User: The target is a putative pre-16S rRNA nuclease from Candidatus Magasanikbacteria.

Target sequence: MNILAIDYGSKNIGLAWVQAGLDVVLPFGRISALSGTGKGRGGVEDVARVIKEEGVGLAVVGLPLGLDGKENENTRRVRSFARELRQAAGIPVKLFDERFTSQAADRLGQGGASRDEKAAMAILETYLGQEKRSGSGPDRL

Starting minibinder sequence: SEEERRAYRRALEKIYGQYEPALGSPNYSKRIRRALIRMMFFQAHAEAGLPPPTEEEAELYLEAVADTLYDPTVEDLEEAFAEVVAAQ

Computed backbone of the complex, before any changes:
């Protein structure tokens, strides 16, 4: 199964891709969050197109909570994006608490990734690590 | 240089095994294969103790690999590196 991790920012959306089981996490591009032309959240249609073209079966979206775990404006924006992406792409979309992303970004930066792509790769690496340990992740809803 | 080429080759041999199953996977898009090769190029530089490549060097590398994109060998990837170095 192919998994896409998404770092949804106010200006830019970072992407990372993996085929589960091979564990080679790829930086996979950057999309403008500002380029929406329709009624939906910016970048939804562009990300949905990547999902379709690359055979993605699961999207993992980073959830930016405050340090105290409280939701803020960024959290609400990301939840809206994730909801719209599920509707547009027709695949499962999981939210992943960014407070627990690892320091893997420095290691992954050896792959020539942009800052936005590194954030997405860190989400994906941490998600895969929690799935291997099974059952203990903070967002197992 | 020949020293850089040898360092790159040794680095590539260390990392190639983790990528080999992905490189041989059927049905990967050209975009995925290019992303794999690009990441290997940067990782091999880091492993070899070479400066990170520029974006121009990465694009030249992908052009040099284009004929073997769907099943590159260590030799193909090393030869592509030598082509990029020669273009400097």
């Amino acid at each position: 199964m192919n998994i896409l991790a998404i770092d949804y920012g106010s200006k830019n959306i970072g992407l990372a891709w993996v085929q589960a089981g091979l564990d080679v996490v790829l930086p996979f591009g950057r999309i403008s969050a500002l380029s929406g032309t329709g009624k939906g959240r910016g970048g939804v249609e562009d990300v949905a197109r990547v999902i379709k073209e690359e055979g993605v079966g699961l999207a993992v979206v980073g959830l930016p909570l405050g340090l105290d775990g409280k939701e803020n404006e960024n959290t609400r924006r990301v939840r809206s994006f994730a909801r719209e992406l599920r509707q547009a792409a027709g695949i499962p979309v999981k939210l992943f608490d960014e407070r627990f992303t690892s320091q893997a970004a420095d290691r992954l930066g050896q792959g020539g990734a942009s800052r936005d792509e590194k954030a997405a790769m860190a989400i994906l690496e941490t998600y895969l690590g929690q799935e291997k340990r099974s059952g203990s992740g903070p967002d197992r809803l | 240089s020949e020293e850089e080429r040898r360092a790159y080759r040794r680095a590539l041999e260390k990392i190639y095994g983790q990528y080999e199953p992905a490189l041989g996977s059927p049905n990967y898009s050209k975009r995925i294969r290019r992303a794999l090769i690009r990441m290997m190029f940067f990782q091999a530089h880091a492993e070899a103790g070479l400066p990170p490549p520029t974006e121009e060097e990465a694009e030249l590398y992908l052009e040099a690999v284009a004929d073997t994109l769907y099943d590159p060998t260590v030799e193909d990837l090393e030869e592509a590196f030598a082509e990029v170095v020669a273009a400097q």

Advisor: All the structures and outcomes discussed here are computed predictions, and none is a laboratory measurement.

User: What do the replacements L36->F and F42->L do to the binder?

Advisor: Predicted binding is reduced, so the starting design remains the running best. Both positions lie in the binder's second helix. L36 rests against target L26, and phenylalanine there also reaches target W17. F42 covers target G111 and G112, whereas leucine touches only G112. The binder shifts, and its R31 and R38 trade hydrogen bonds to the target backbone for salt bridges, R31 with target E53 and E54, and R38 with target E117. These new contacts apparently fail to make up for the losses.

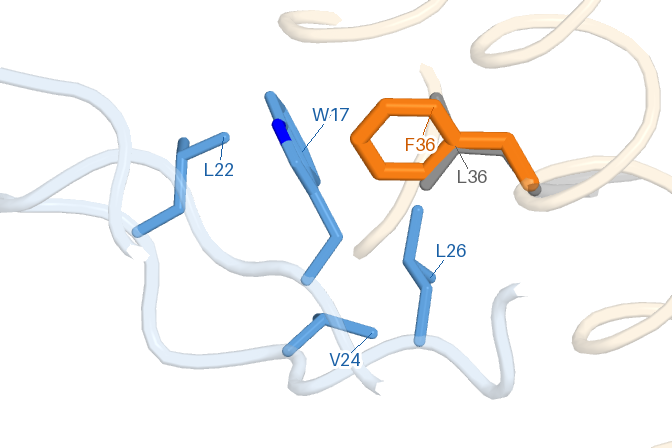
Binder L36->F is shown near target W17, L22, V24 and L26, with the old side chain gray, the new one orange and target residues blue. Only one of the repeated predictions is pictured each time, with dashes for its possible hydrogen bonds; the text follows the consensus of the predictions, so the two can differ.

User: What about L36->E with E55->A?

Advisor: This mutant ranks lower, and neither replacement is kept. Glutamate at 36 still meets target L26, but a charge beside that greasy side chain is probably a poor substitute for leucine. In the third helix, alanine gives up the faint contact E55 has with target G112. Binder M39 gains a contact with target P27.

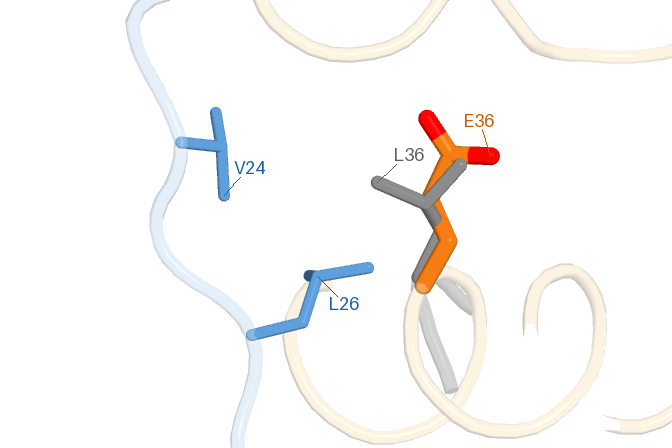
Binder L36->E is shown beside target V24 and L26.

User: How does R31->L fare together with F42->L?

Advisor: It is predicted to bind far more weakly, and no reliable bound arrangement emerges. In the running best, R31 of the second helix lies against target F28 and hydrogen-bonds to its backbone. Leucine's side chain cannot make that bond, and the ring at 42 is gone too, so either loss could matter.

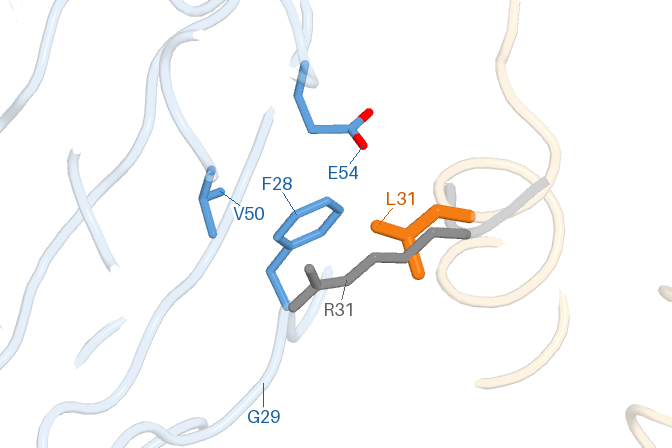
Binder R31->L is shown with target F28, G29, V50 and E54.

User: And R31->H with L36->G?

Advisor: The pair is expected to hurt greatly, leaving the binder's placement uncertain. Histidine is shorter than arginine and may not reach the backbone of target F28. Glycine removes the side chain that meets target L26 and also tends to destabilize a helix.

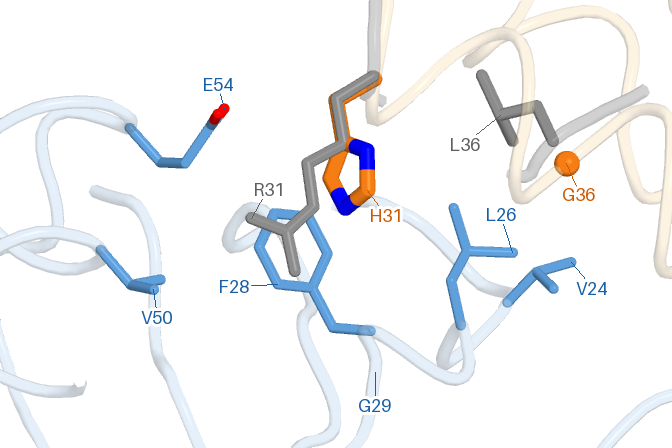
Binder R31->H and L36->G are shown with target V24, L26, F28, G29, V50 and E54.

User: What happens with Y28->H and S29->H?

Advisor: Predicted binding is sharply reduced, with no trustworthy model of the complex. Both residues sit in the loop before the binder's second helix. Y28 normally lies against target W17 and Q19 and hydrogen-bonds to Q19, while S29 hydrogen-bonds to target E54. Histidine offers less ring surface than tyrosine and more bulk than serine, so it may suit neither site.

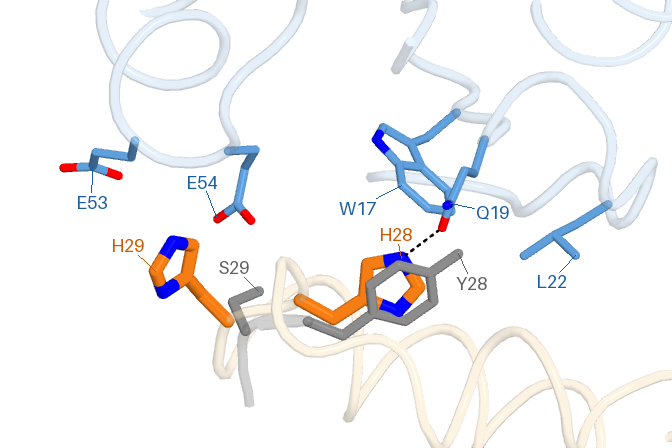
Binder Y28->H and S29->H are shown with target W17, Q19, L22, E53 and E54.

User: What comes of N27->T with P52->E?

Advisor: This mutant is predicted to bind much more tightly and becomes the running best, carrying both replacements forward. In the binder's loop, N27 has no lasting contact with the target, but threonine hydrogen-bonds to target Q19. Binder Y28 gives up its own bond to Q19 and gains contact with target L22. Position 52, in another loop, makes no consistent contact as proline or glutamate. The rearrangement around Q19 is a plausible cause, though the two replacements are not tested apart.

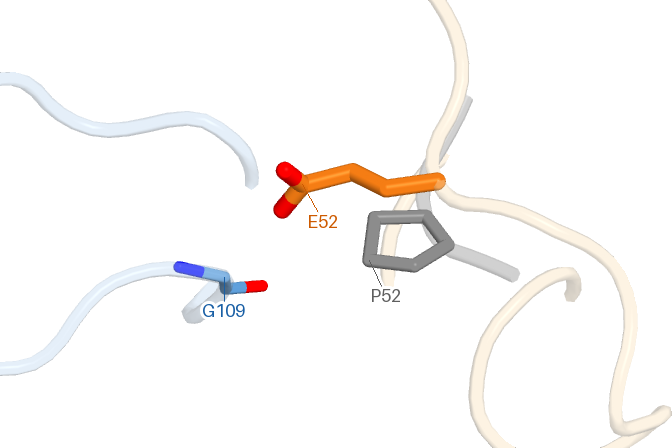
Binder P52->E is shown with target G109.

User: How do R31->E and L36->A compare with that?

Advisor: They rank far lower, and the binder has no dependable position on the target. Glutamate cannot donate arginine's hydrogen bond to the backbone of target F28, and it brings a negative charge near target E54. Alanine also leaves less hydrophobic surface for target L26.

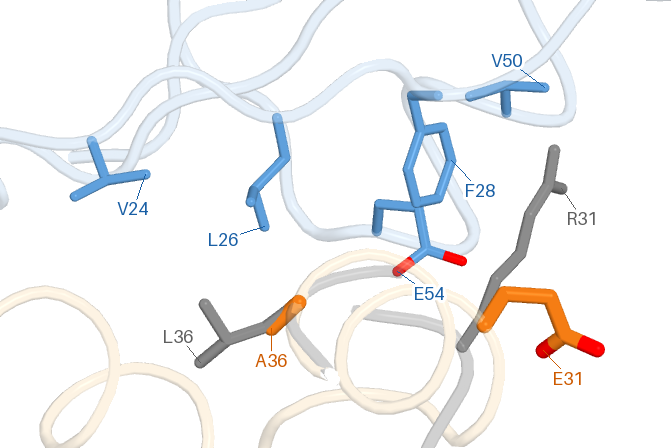
Binder R31->E and L36->A are shown with target V24, L26, F28, V50 and E54.

User: What is the effect of A22->V and R38->T?

Advisor: Predicted binding is greatly reduced. A22, in the first helix, only grazes target L22 and V24, and valine grazes just L22. R38, in the second helix, touches target G112 and hydrogen-bonds to its backbone, while threonine loses both interactions, probably for lack of reach. The hydrogen bond to target Q19 also passes from binder T27 back to Y28.

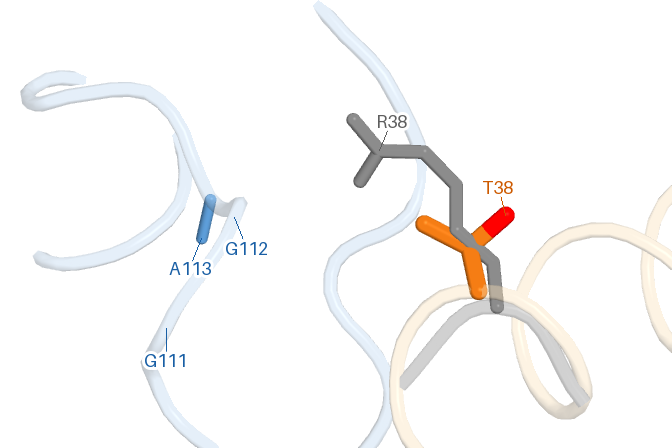
Binder R38->T is shown with target G111, G112 and A113.

User: What about I32->A with Y61->F?

Advisor: Predicted binding is improved, and this mutant becomes the running best with both replacements. Alanine at 32, in the second helix, still meets target W17 and F28, as isoleucine does. Elsewhere, binder S25 gains a hydrogen bond to target Q19, R31 settles against target E54, and A46 reaches target Q110. A smaller side chain may let the helix seat better. Position 61, in the third helix, stays off the interface, but an indirect contribution cannot be excluded.

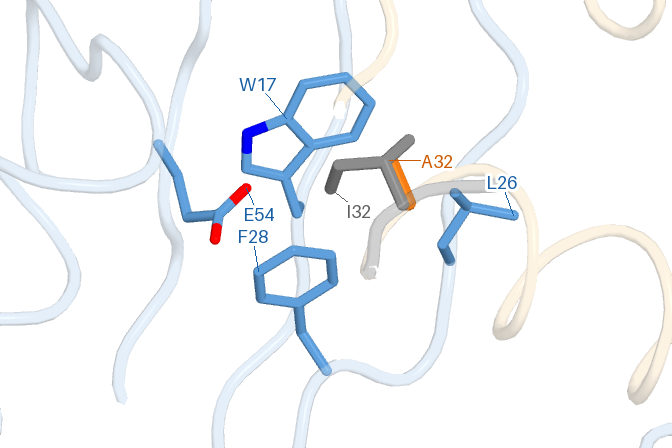
Binder I32->A is shown with target W17, L26, F28 and E54.

User: How does the binder respond to Y28->F and F42->L?

Advisor: It is predicted to bind much more weakly. Phenylalanine at 28 keeps tyrosine's contacts with target W17, Q19 and L22. Leucine at 42 again loses target G111, and binder A46 loses target Q110. Glycines leave the target backbone exposed, and a flat ring probably covers it better than a branched chain, although the missing hydroxyl at 28 may also count.

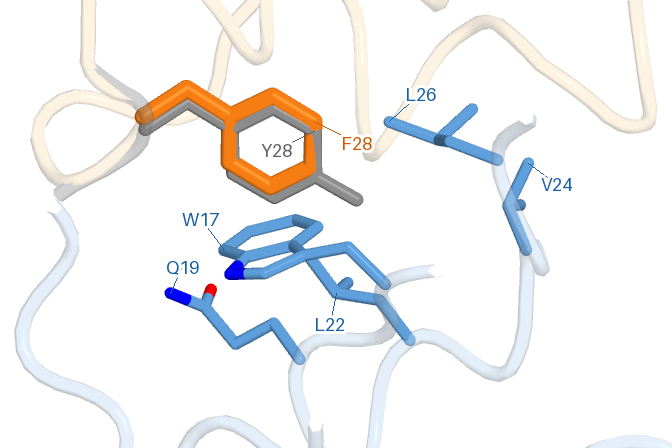
Binder Y28->F is shown with target W17, Q19, L22, V24 and L26.

User: And A32->P with E79->R?

Advisor: Predicted binding is essentially unchanged, so the running best stands. Proline keeps the contacts with target W17 and F28, though binder S25 loses its bond to target Q19. Proline is compact and often tolerated near the start of a helix, which may explain the result. Position 79, in the fourth helix, engages the target with neither charge.

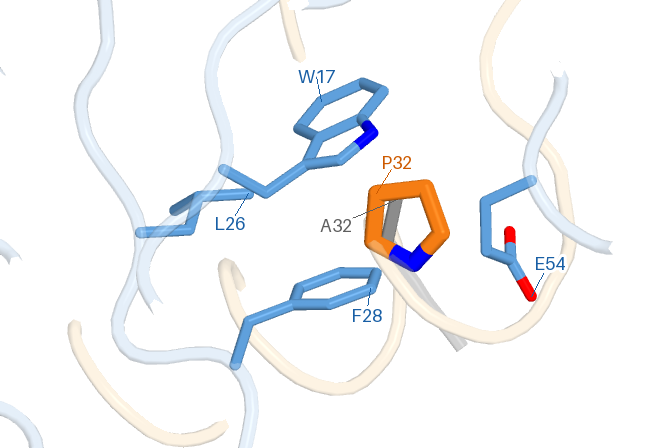
Binder A32->P is shown with target W17, L26, F28 and E54.

User: What do A35->N and E83->V do?

Advisor: The mutant ranks about level with the running best and is not adopted. A35, in the second helix, touches target L26. Asparagine instead hydrogen-bonds to the backbone of target P27 and leans on target F28, apparently an even trade. Position 83, in the fourth helix, is out of contact before and after.

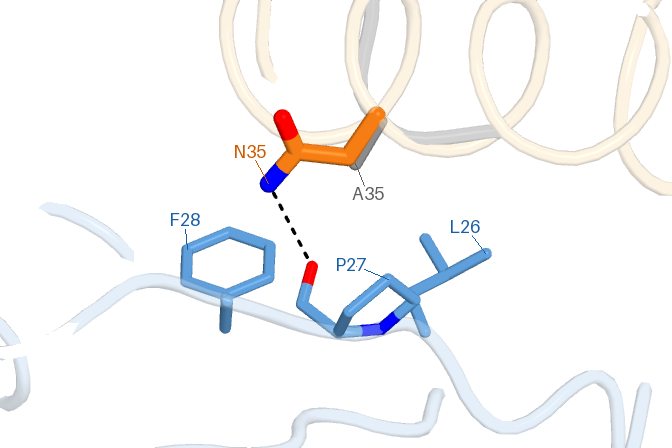
Binder A35->N is shown with target L26, P27 and F28.

User: What is the outcome for A22->F with A32->M?

Advisor: These are expected to hurt badly, and the complex cannot be modelled with confidence. Both swap alanine for something much larger, at 22 beside target L22 and V24, and at 32 against target W17 and F28. Crowding at either site is plausible, but there are no reliable contacts to confirm it.

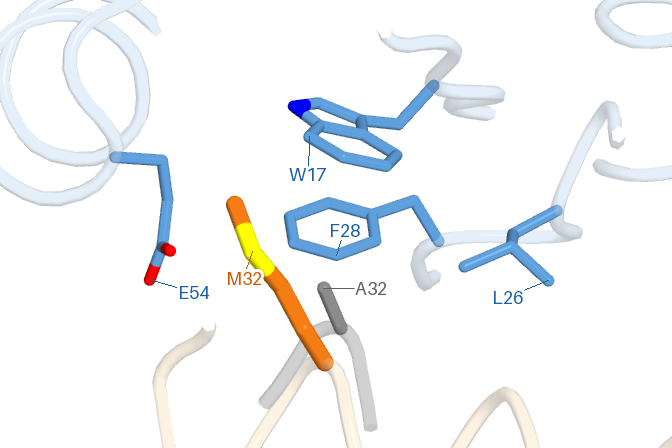
Binder A32->M is shown with target W17, L26, F28 and E54.

User: How about A46->G and E57->Q?

Advisor: They make little difference to predicted binding and are not kept. Glycine at 46, late in the second helix, only brushes target Q110, so alanine's firmer contact seems to be worth little. Neither glutamate nor glutamine at 57, in the third helix, holds a contact with the target.

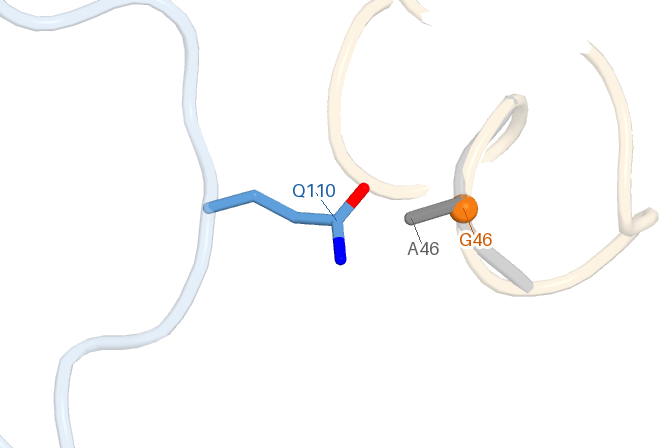
Binder A46->G is shown beside target Q110.

User: What follows from S29->T and F42->Y?

Advisor: Predicted binding stays about the same, as does the running best. Threonine preserves serine's hydrogen bond to target E54 and adds some packing against it. Tyrosine covers target G111 and G112 just as phenylalanine does. Each retains what seems to be the useful feature, a hydroxyl at 29 and a flat ring at 42.

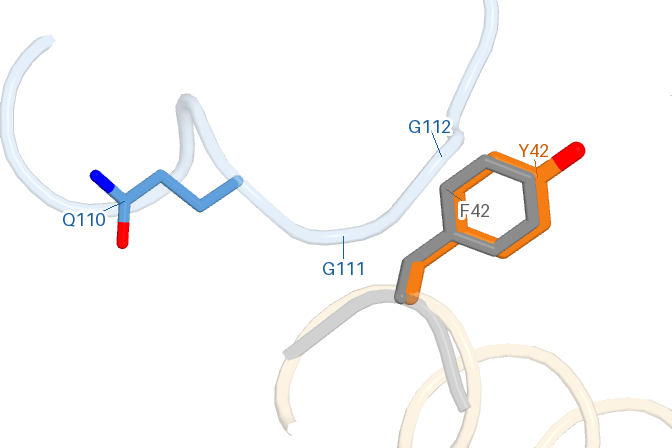
Binder F42->Y is shown with target Q110, G111 and G112.

User: Where does Y28->E with R31->K rank?

Advisor: It ranks far lower. Glutamate at 28 loses the contacts with target W17, Q19 and L22, a largely nonpolar patch that probably favors a ring. Lysine at 31 still touches target F28 and bonds to its backbone, but no longer rests on target E54. Binder Y19 also loses target V24, while R38 gains contact with target G112.

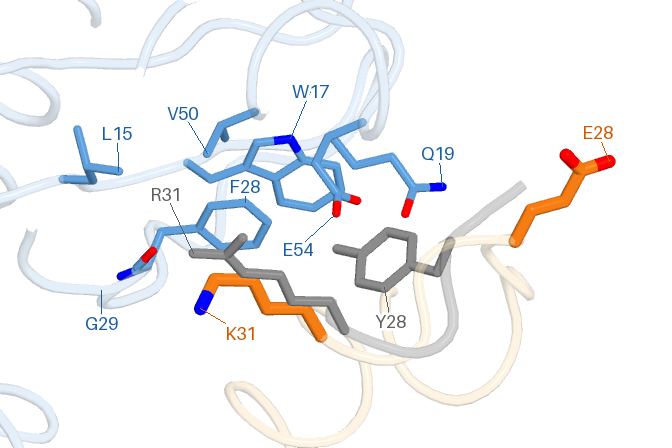
Binder R31->K and Y28->E are shown with target L15, W17, Q19, F28, G29, V50 and E54.

User: And if R31->K is paired with F42->L?

Advisor: Predicted binding is again much reduced. Here lysine touches target F28 and E54 but lacks the backbone hydrogen bond, and leucine loses target G111. Binder R38 loses its bond to target G112 and A46 loses target Q110, although A22 gains contact with target V24. A positive charge alone may not substitute for arginine, but F42->L clouds that inference.

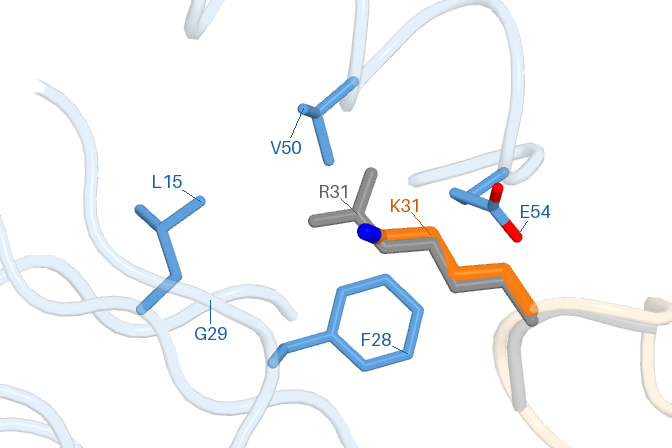
Binder R31->K is shown with target L15, F28, G29, V50 and E54.

User: What do A32->V and A35->W bring?

Advisor: The mutant is predicted to bind far more weakly, with no credible placement on the target. The two alanines lie on one face of the second helix, against target W17, F28 and L26. Branched valine and bulky tryptophan may hold the helix away from that surface.

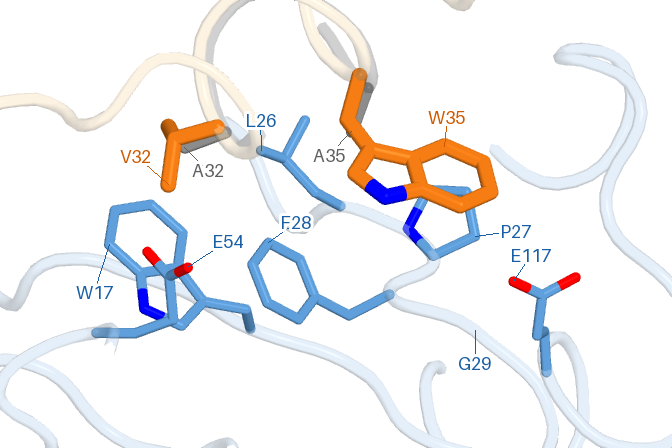
Binder A35->W and A32->V are shown with target W17, L26, P27, F28, G29, E54 and E117.

User: What about A22->R with A32->V?

Advisor: This pair is expected to hurt a great deal. Arginine makes fuller contact with target L22 and V24, and valine still meets target W17 and F28. Yet binder Y19 loses target V24, and both S25 and T27 lose their hydrogen bonds to target Q19. Added bulk at either position may displace the first helix and the loop after it.

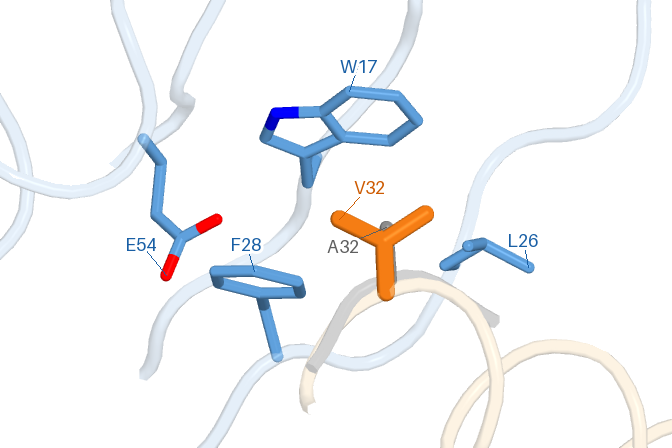
Binder A32->V is shown with target W17, L26, F28 and E54.

User: Which design is best overall?

Advisor: The mutant carrying N27->T, I32->A, P52->E and Y61->F ranks far higher than the start, and its interface is predicted with confidence.

Final sequence: SEEERRAYRRALEKIYGQYEPALGSPTYSKRARRALIRMMFFQAHAEAGLPEPTEEEAELFLEAVADTLYDPTVEDLEEAFAEVVAAQ

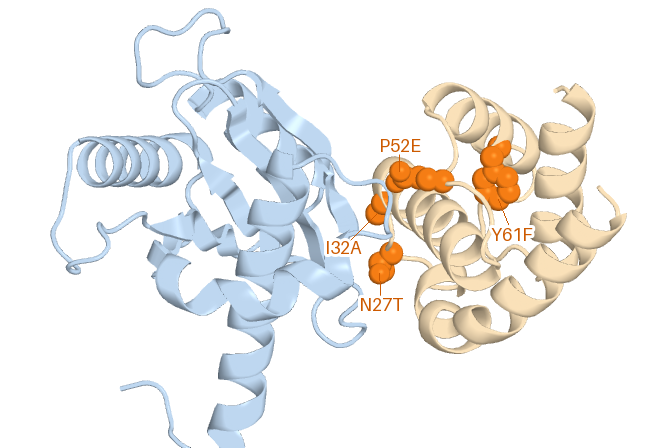
The final complex is shown with the target pale blue, the binder pale orange and the side chains that differ from the start as orange spheres.

User: What does this target want from a binder?

Advisor: The predictions favor a loop and helix fitted closely to the target's strand residues W17, Q19, L26 and F28, and reaching on to its loop at G111 and G112. Since the replacements come in pairs, each position's preference is an inference.

In the binder's loop, they favor small hydroxyl side chains at 25 and 27 for target Q19 and at 29 for target E54, with tyrosine at 28 against target W17, Q19 and L22. Binder Y19 adds a contact with target V24.

Along the second helix, they favor arginines at 31 and 38 to hydrogen-bond to the backbone of target F28 and G112. Position 32 does best with compact alanine or proline, and 35 accepts alanine or asparagine. Leucine at 36 and methionine at 39 supply nonpolar surface for target L26, and 42 suits a flat ring, phenylalanine or tyrosine, over the target's glycines.

The predictions argue against replacing either arginine, adding bulk at binder 22 or 32, and putting tryptophan at 35, glutamate at 28 or 36, or leucine at 42. Extra contacts are not expected to help when they come at the cost of these interactions.